User: The target is a TetR family transcriptional regulator.

Target sequence: MVKDKNDVADKQSRILQAARAEFAEKGFDGARVDSIAERAQANKQLIYYYFVNKDQLFTRVLEEAYRDKRQQEAALDLDRFPANEAILQLVDFTWHYYLKNPEFIRLLNSENQLKARHLQGLDSPVELNRSWIDITQGLLERGWRENNVRRNIAAMQLNITISALGFFYLINQSTLSIIYQTDLGEQSALDEHLRVMKECVAAWIRP

Starting minibinder: GNKERVLALIRLYKERVTKGEYTNEEVGNVIRQALAVLGPEVAVDIEIIHEEFYPVKNEEQEKAMNLKILSFLEEELEAL

Computed backbone of the complex, before any changes:
């Protein structure tokens, strides 16, 4: 029987993990609070008590997913690399983050199909991305000072490009594998795409 | 001032739950308002009631659980 605040926080965390899995698997519209409750081994009422409703639960799942990625980005030791190489470390990290966290890309895909309805409801959705922007802007400015990164690249466009190169491949992997008659999920194909991602970004950022 | 308002809301929802005229979102809102007056320590007792009733498999069990929670919160507020 749960008897203290640590046990209550553990239950909320279990519900969020269950919700993340259900939303990633079924999308927002297909996910059901009943199924989330079953996955979490909690009564449905408890979910409404902690999280209000399905929309706010999904918003919390999205916020937590962004926070997790931002925390891992902030933990990268980028100062030990020249700026151009540090940018390639972000490419490497972004690719491996997507590979280890397939639910993340499914959640983002689901939210985009909803026209970002849940992100639009936040008071300051830009805060979900602030540390990522700060990291990339800092690297661009350092690279200009080190003469190993070209000028006139916007941090926003660098962030979008890095994400797009990984995201497109992985979200479309099944259809692309059929069209190109190649298993793009094989390790050799994944390794090749990372190499191409790094080549594209390295060429673009060259002074 | 909020104690009396929340007590009235709890009493309203005890009646509505008995009649089956509620949603879990509505009851969740009543619970959250009660905790705003009582403090967060009461959340542990609410979770104990939830565990007591897990798994809720039908409407009658859901009503019974919600009524137990609302009655518990009513008693706690009246003791303030």

All structures and binding outcomes here are computational estimates, and none has been measured.

What does Gly28Met do in the binder's second helix?

Advisor: Gly28Met is predicted to bind far worse, so the starting sequence remains the working design. Glycine only grazes the target's Gln45 and Tyr49, and with methionine the binder cannot be placed reliably. A long side chain may not fit where the helix approaches the target.

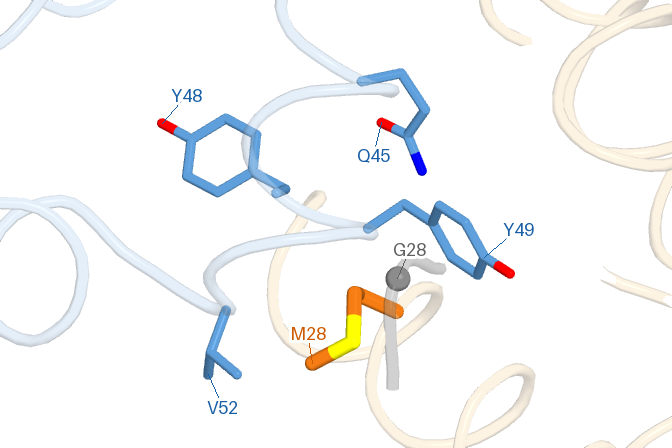
Gly28Met, with the old residue in gray, the new side chain in orange and target Gln45, Tyr48, Tyr49 and Val52 in blue. In every panel, a dashed line is a polar contact in that particular model; the description keeps to bonds found in a majority of the models.

User: What about Ile31Leu, one turn along?

Advisor: Ile31Leu ranks better and becomes the working design. Both side chains rest against target Tyr49, so leucine's different branching may suit that ring. Elsewhere, binder His50 gains a hydrogen bond to the backbone of target Leu46, binder Glu51 forms a salt bridge with target Lys3, and binder Leu35 loses its packing against Tyr49.

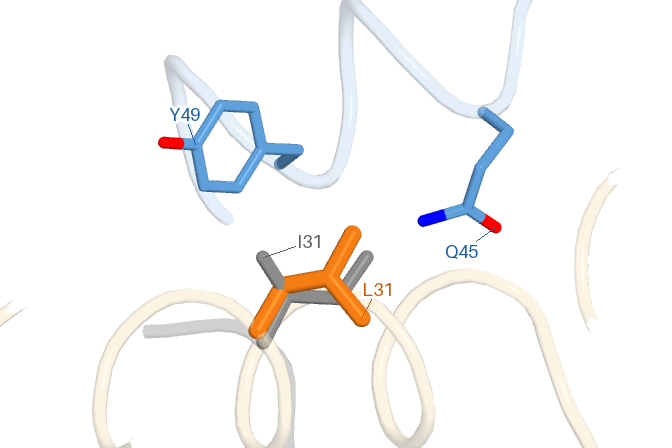
Ile31Leu beside target Gln45 and Tyr49.

User: How does Glu25His fare?

Advisor: Glu25His is predicted to be strongly deleterious and is dropped. The glutamate, in helix 2, lies against target Tyr48 and Asn53 and hydrogen-bonds to the latter. Histidine trades these contacts for a bond to the backbone of target Val52. Binder His50 also loses its bond to target Leu46, and new contacts between binder Glu62 and target Gln45 apparently do not compensate.

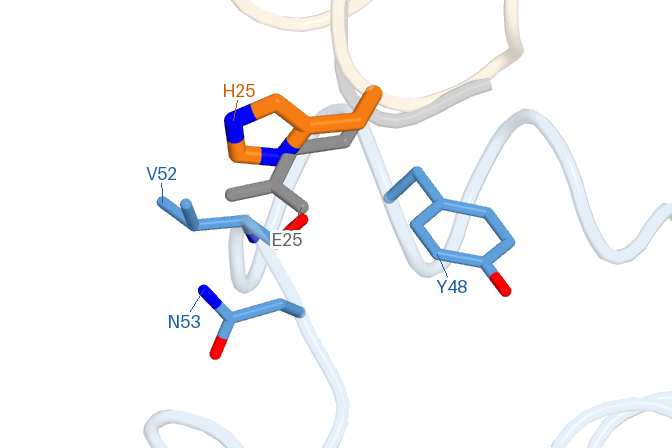
Glu25His with target Tyr48, Val52 and Asn53.

User: And Glu47Leu together with His50Phe, in helix 3?

Advisor: This candidate is predicted to bind better, and both mutations join the working design. Leu47 keeps the glutamate's packing against target Val8 and Lys11 and adds Val2, Asp7 and Leu46. Phe50 retains the backbone hydrogen bond to target Asn43 and the packing against Gln45 and Leu46, giving up the bond to Leu46 but reaching Tyr49.

Binder Asn24 and Asn66 also gain hydrogen bonds to target Gln45, while the salt bridge to target Lys3 disappears. Fuller coverage of a largely nonpolar patch is a plausible explanation, though neither mutation can be credited alone.

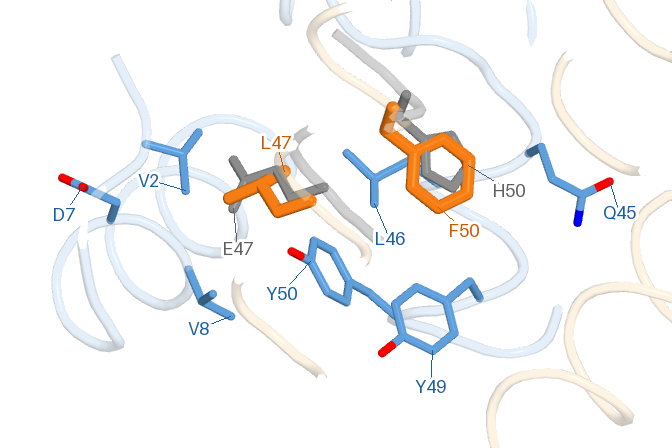
Glu47Leu and His50Phe among target Val2, Asp7, Val8, Gln45, Leu46, Tyr49 and Tyr50.

User: What happens with Tyr54Phe, in the loop after helix 3?

Advisor: Tyr54Phe is predicted to be neutral, so tyrosine stays. Either ring lies against target Gln41, Ala42 and Asn43, suggesting that the hydroxyl adds little.

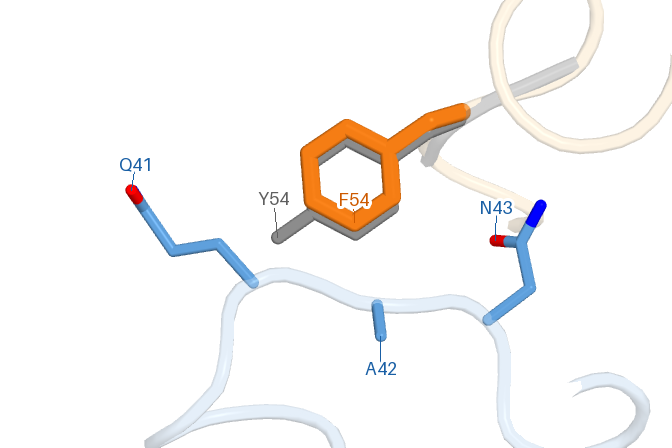
Tyr54Phe next to target Gln41, Ala42 and Asn43.

User: How does Gly28Gln compare with the working design?

Advisor: It ranks far worse and is discarded. Glycine lightly brushes target Gln45, Tyr48 and Tyr49, whereas glutamine leaves no dependable model of the complex. With polar glutamine and nonpolar methionine faring alike, lack of room is the likely problem.

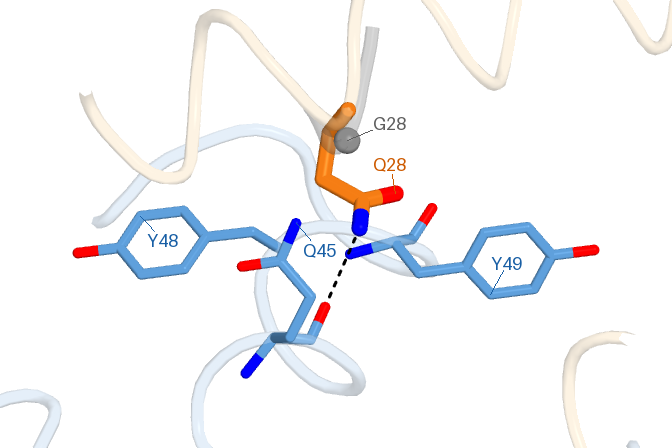
Gly28Gln near target Gln45, Tyr48 and Tyr49.

User: What about Met65Ala, in helix 4?

Advisor: Met65Ala ranks about the same and is not carried forward. Methionine sits against target Asn43 and Gln45, while alanine hardly reaches Asn43. Binder Phe50 also exchanges its backbone bond to that asparagine for packing. The methionine's contacts seem dispensable.

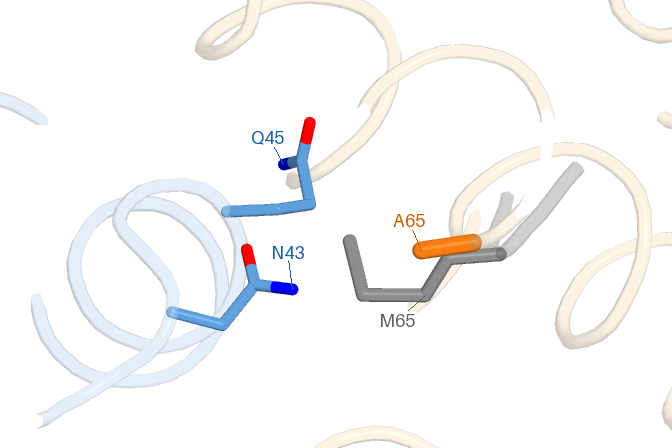
Met65Ala with target Asn43 and Gln45.

User: What comes of pairing Ile48Glu with Tyr54Ile?

Advisor: The pair is predicted to bind much worse, and neither is kept. In helix 3, Ile48 packs against target Val2, but glutamate only skims Met1 and Val2. Ile54 keeps just target Ala42 of the tyrosine's three partners. Hydrogen bonds from binder Asn24 to target Gln45 and from binder Phe50 to target Asn43 are also lost. Thinner packing at either site could contribute, but the effects cannot be separated.

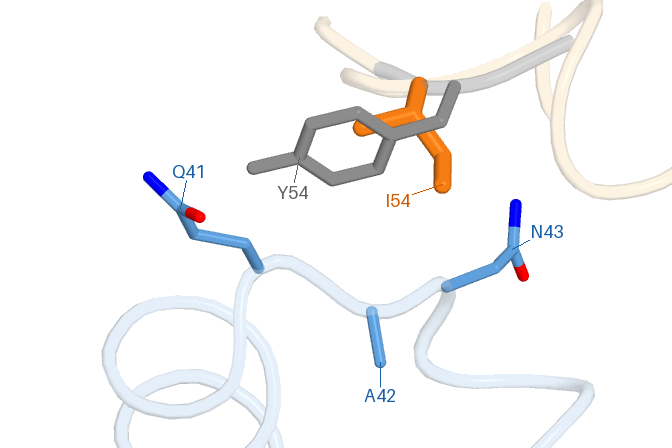
Tyr54Ile beside target Gln41, Ala42 and Asn43.

User: And Tyr54Asn by itself?

Advisor: Tyr54Asn ranks far worse, leaving the working design unchanged. One hydrogen bond to the backbone of target Gln41 replaces the ring's packing across Gln41, Ala42 and Asn43. Binder Val56 loses its backbone bond to target Asn43, and binder Asn66 its bond to target Gln45, so the cost may come from disturbing the loop and its surroundings.

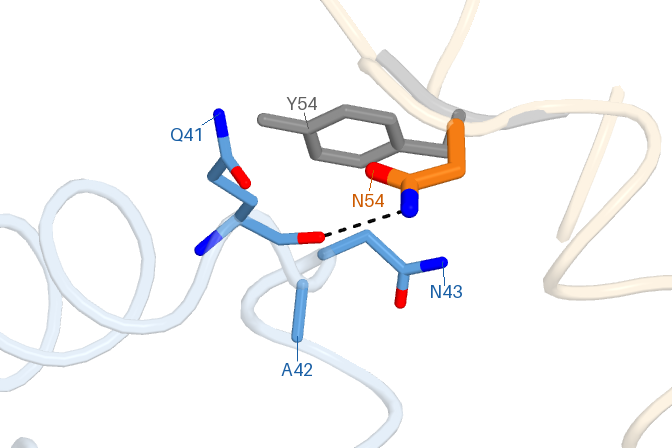
Tyr54Asn with target Gln41, Ala42 and Asn43.

User: What does Leu35Glu do in helix 2?

Advisor: Leu35Glu is predicted to be beneficial and enters the working design. Leucine has only a glancing contact with target Tyr49, whereas glutamate hydrogen-bonds to it. A carboxylate is a good partner for a tyrosine hydroxyl, which may outweigh binder Phe50 losing its contact with that ring.

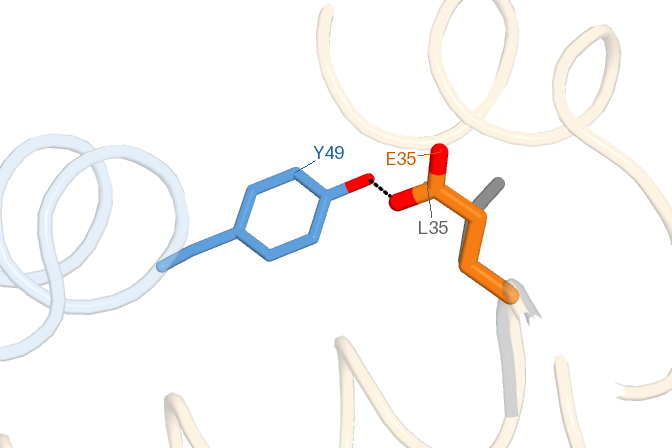
Leu35Glu beside target Tyr49.

User: How about Glu41Gln, in helix 3?

Advisor: Predicted binding is essentially unchanged, so Glu41 stays. Glutamate has no consistent partner on the target, and glutamine merely grazes target Lys5. The position is probably too peripheral for this loss of charge to matter.

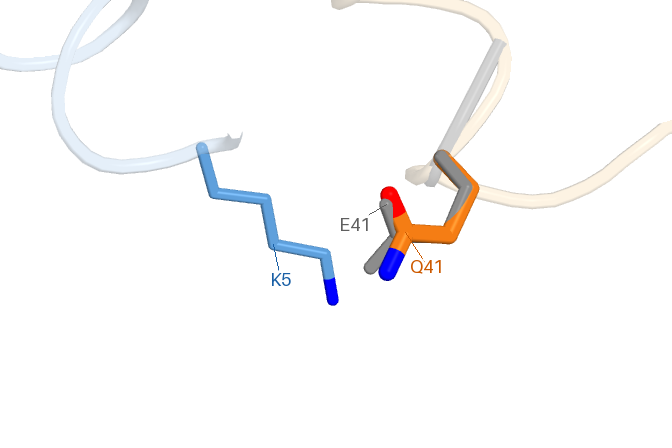
Glu41Gln near target Lys5.

User: What is the effect of Asn24Leu, in helix 2?

Advisor: This candidate ranks level with the working design and is not adopted. Leucine loses the side-chain hydrogen bond to target Gln45, but keeps the backbone bond and the packing against Gln45 and Tyr48, and adds target Lys44. The extra packing may offset the missing bond.

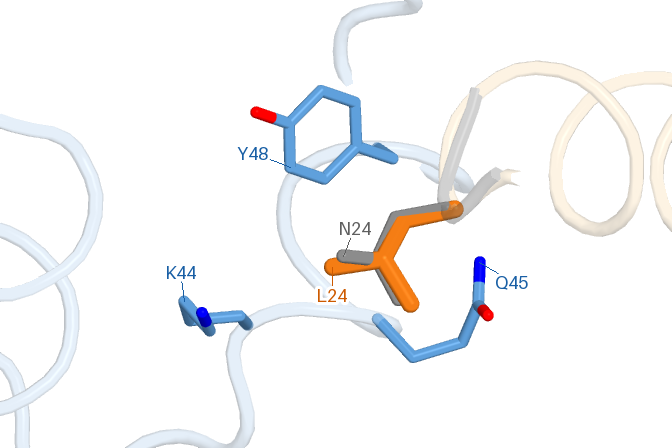
Asn24Leu with target Lys44, Gln45 and Tyr48.

User: And Ala43Phe, in helix 3?

Advisor: Ala43Phe is predicted to bind worse, so alanine remains. Alanine scarcely meets target Val8 and Tyr49, while phenylalanine presses against both and against target Tyr50. However, binder Val44 and Ile48 lose their packing with target Lys5 and Val2, respectively, and binder Val56 loses its backbone bond to target Asn43. The ring may make its own contacts by wedging others apart.

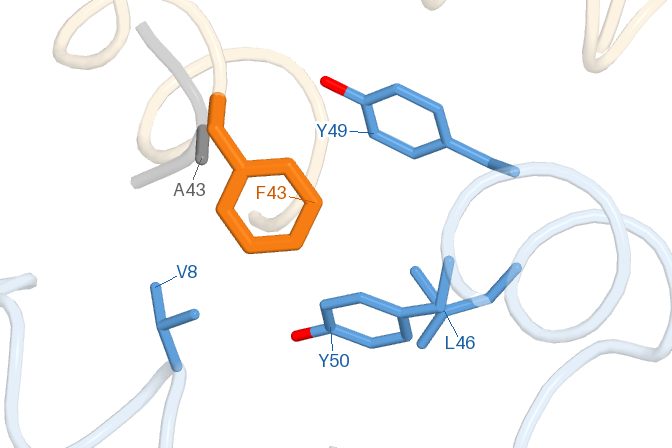
Ala43Phe among target Val8, Leu46, Tyr49 and Tyr50.

User: Where does Tyr54Lys rank?

Advisor: About even with the working design, which keeps its tyrosine. Lysine gives up the ring's packing and only brushes target Asn43. Binder Val56 stops packing against that asparagine but holds its backbone bond, and binder Phe53 gains another to it. A ring therefore seems optional, and the loop's backbone attachment may matter more.

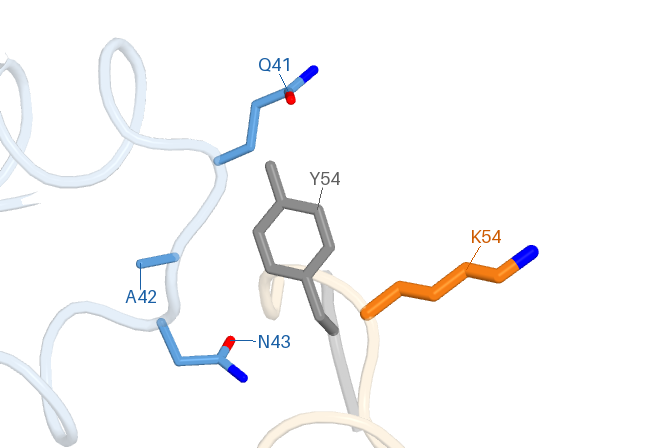
Tyr54Lys near target Gln41, Ala42 and Asn43.

User: What about Ile46Val, in helix 3?

Advisor: Ile46Val is predicted to be neutral and is left out. Valine is one carbon smaller but still rests against target Tyr49, which appears to be enough.

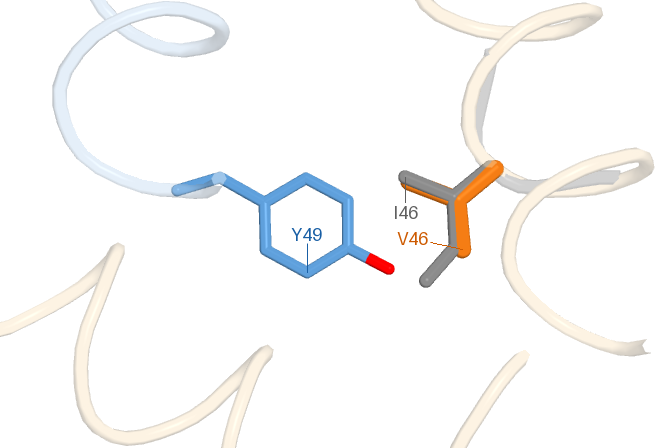
Ile46Val next to target Tyr49.

User: How do Tyr54Leu and Asn66Tyr fare together?

Advisor: They rank about the same as the working design, and neither is retained. Leu54 covers target Gln41, Ala42 and Asn43 as tyrosine does. In helix 4, Tyr66 keeps the asparagine's packing against target Gln45 without its hydrogen bond. Binder Asn24 also lets go of Gln45, while binder Glu62 bonds to it and binder Phe50 regains target Tyr49. These exchanges may balance, though each mutation's separate effect is unknown.

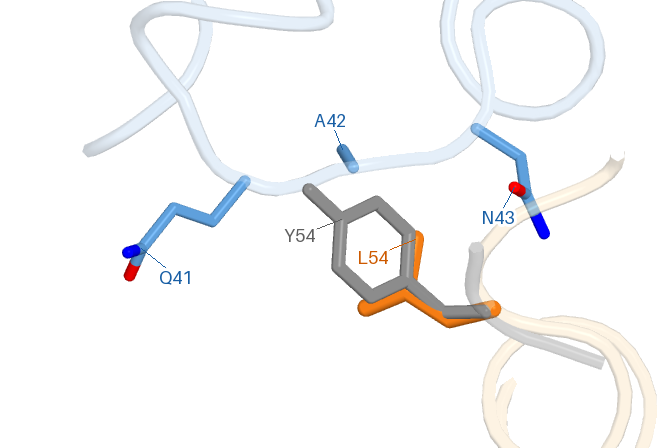
Tyr54Leu with target Gln41, Ala42 and Asn43.

User: Which candidate ranks best overall?

Advisor: The one carrying Ile31Leu, Leu35Glu, Glu47Leu and His50Phe. It is predicted to bind far better than the start, with a confidently modelled interface.

Final sequence: GNKERVLALIRLYKERVTKGEYTNEEVGNVLRQAEAVLGPEVAVDILIIFEEFYPVKNEEQEKAMNLKILSFLEEELEAL

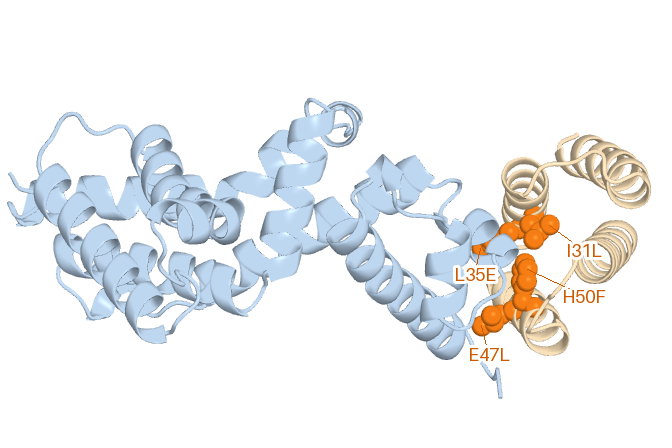
The whole final complex, with the target in pale blue, the binder in pale orange and side chains that differ from the start as orange spheres.

User: What does this target want from a binder?

Advisor: The predictions favor nonpolar packing with polar partners around it. On helix 3, that means Leu47 and Phe50, assessed only as a pair, covering target Val2, Val8 and Leu46, with binder Glu51 forming a salt bridge to target Lys11. Around target Tyr49, they favor leucine at binder position 31, isoleucine or valine at 46 and a hydrogen-bonding glutamate at 35. Binder Arg32 bonds to the target backbone nearby, and binder Glu25 is preferred over histidine beside target Tyr48 and Asn53.

Target Asn43 is held by the backbones of binder Phe50 and Val56. Between them, position 54 accepts tyrosine, phenylalanine or lysine, as well as leucine alongside Asn66Tyr. Binder positions 24, 41 and 65 tolerate the substitutions tried.

The predictions argue against asparagine at 54, against combining Ile48Glu with Tyr54Ile, and against bulk where the helices appear to sit close to the target: they favor keeping glycine at binder position 28 and alanine at 43.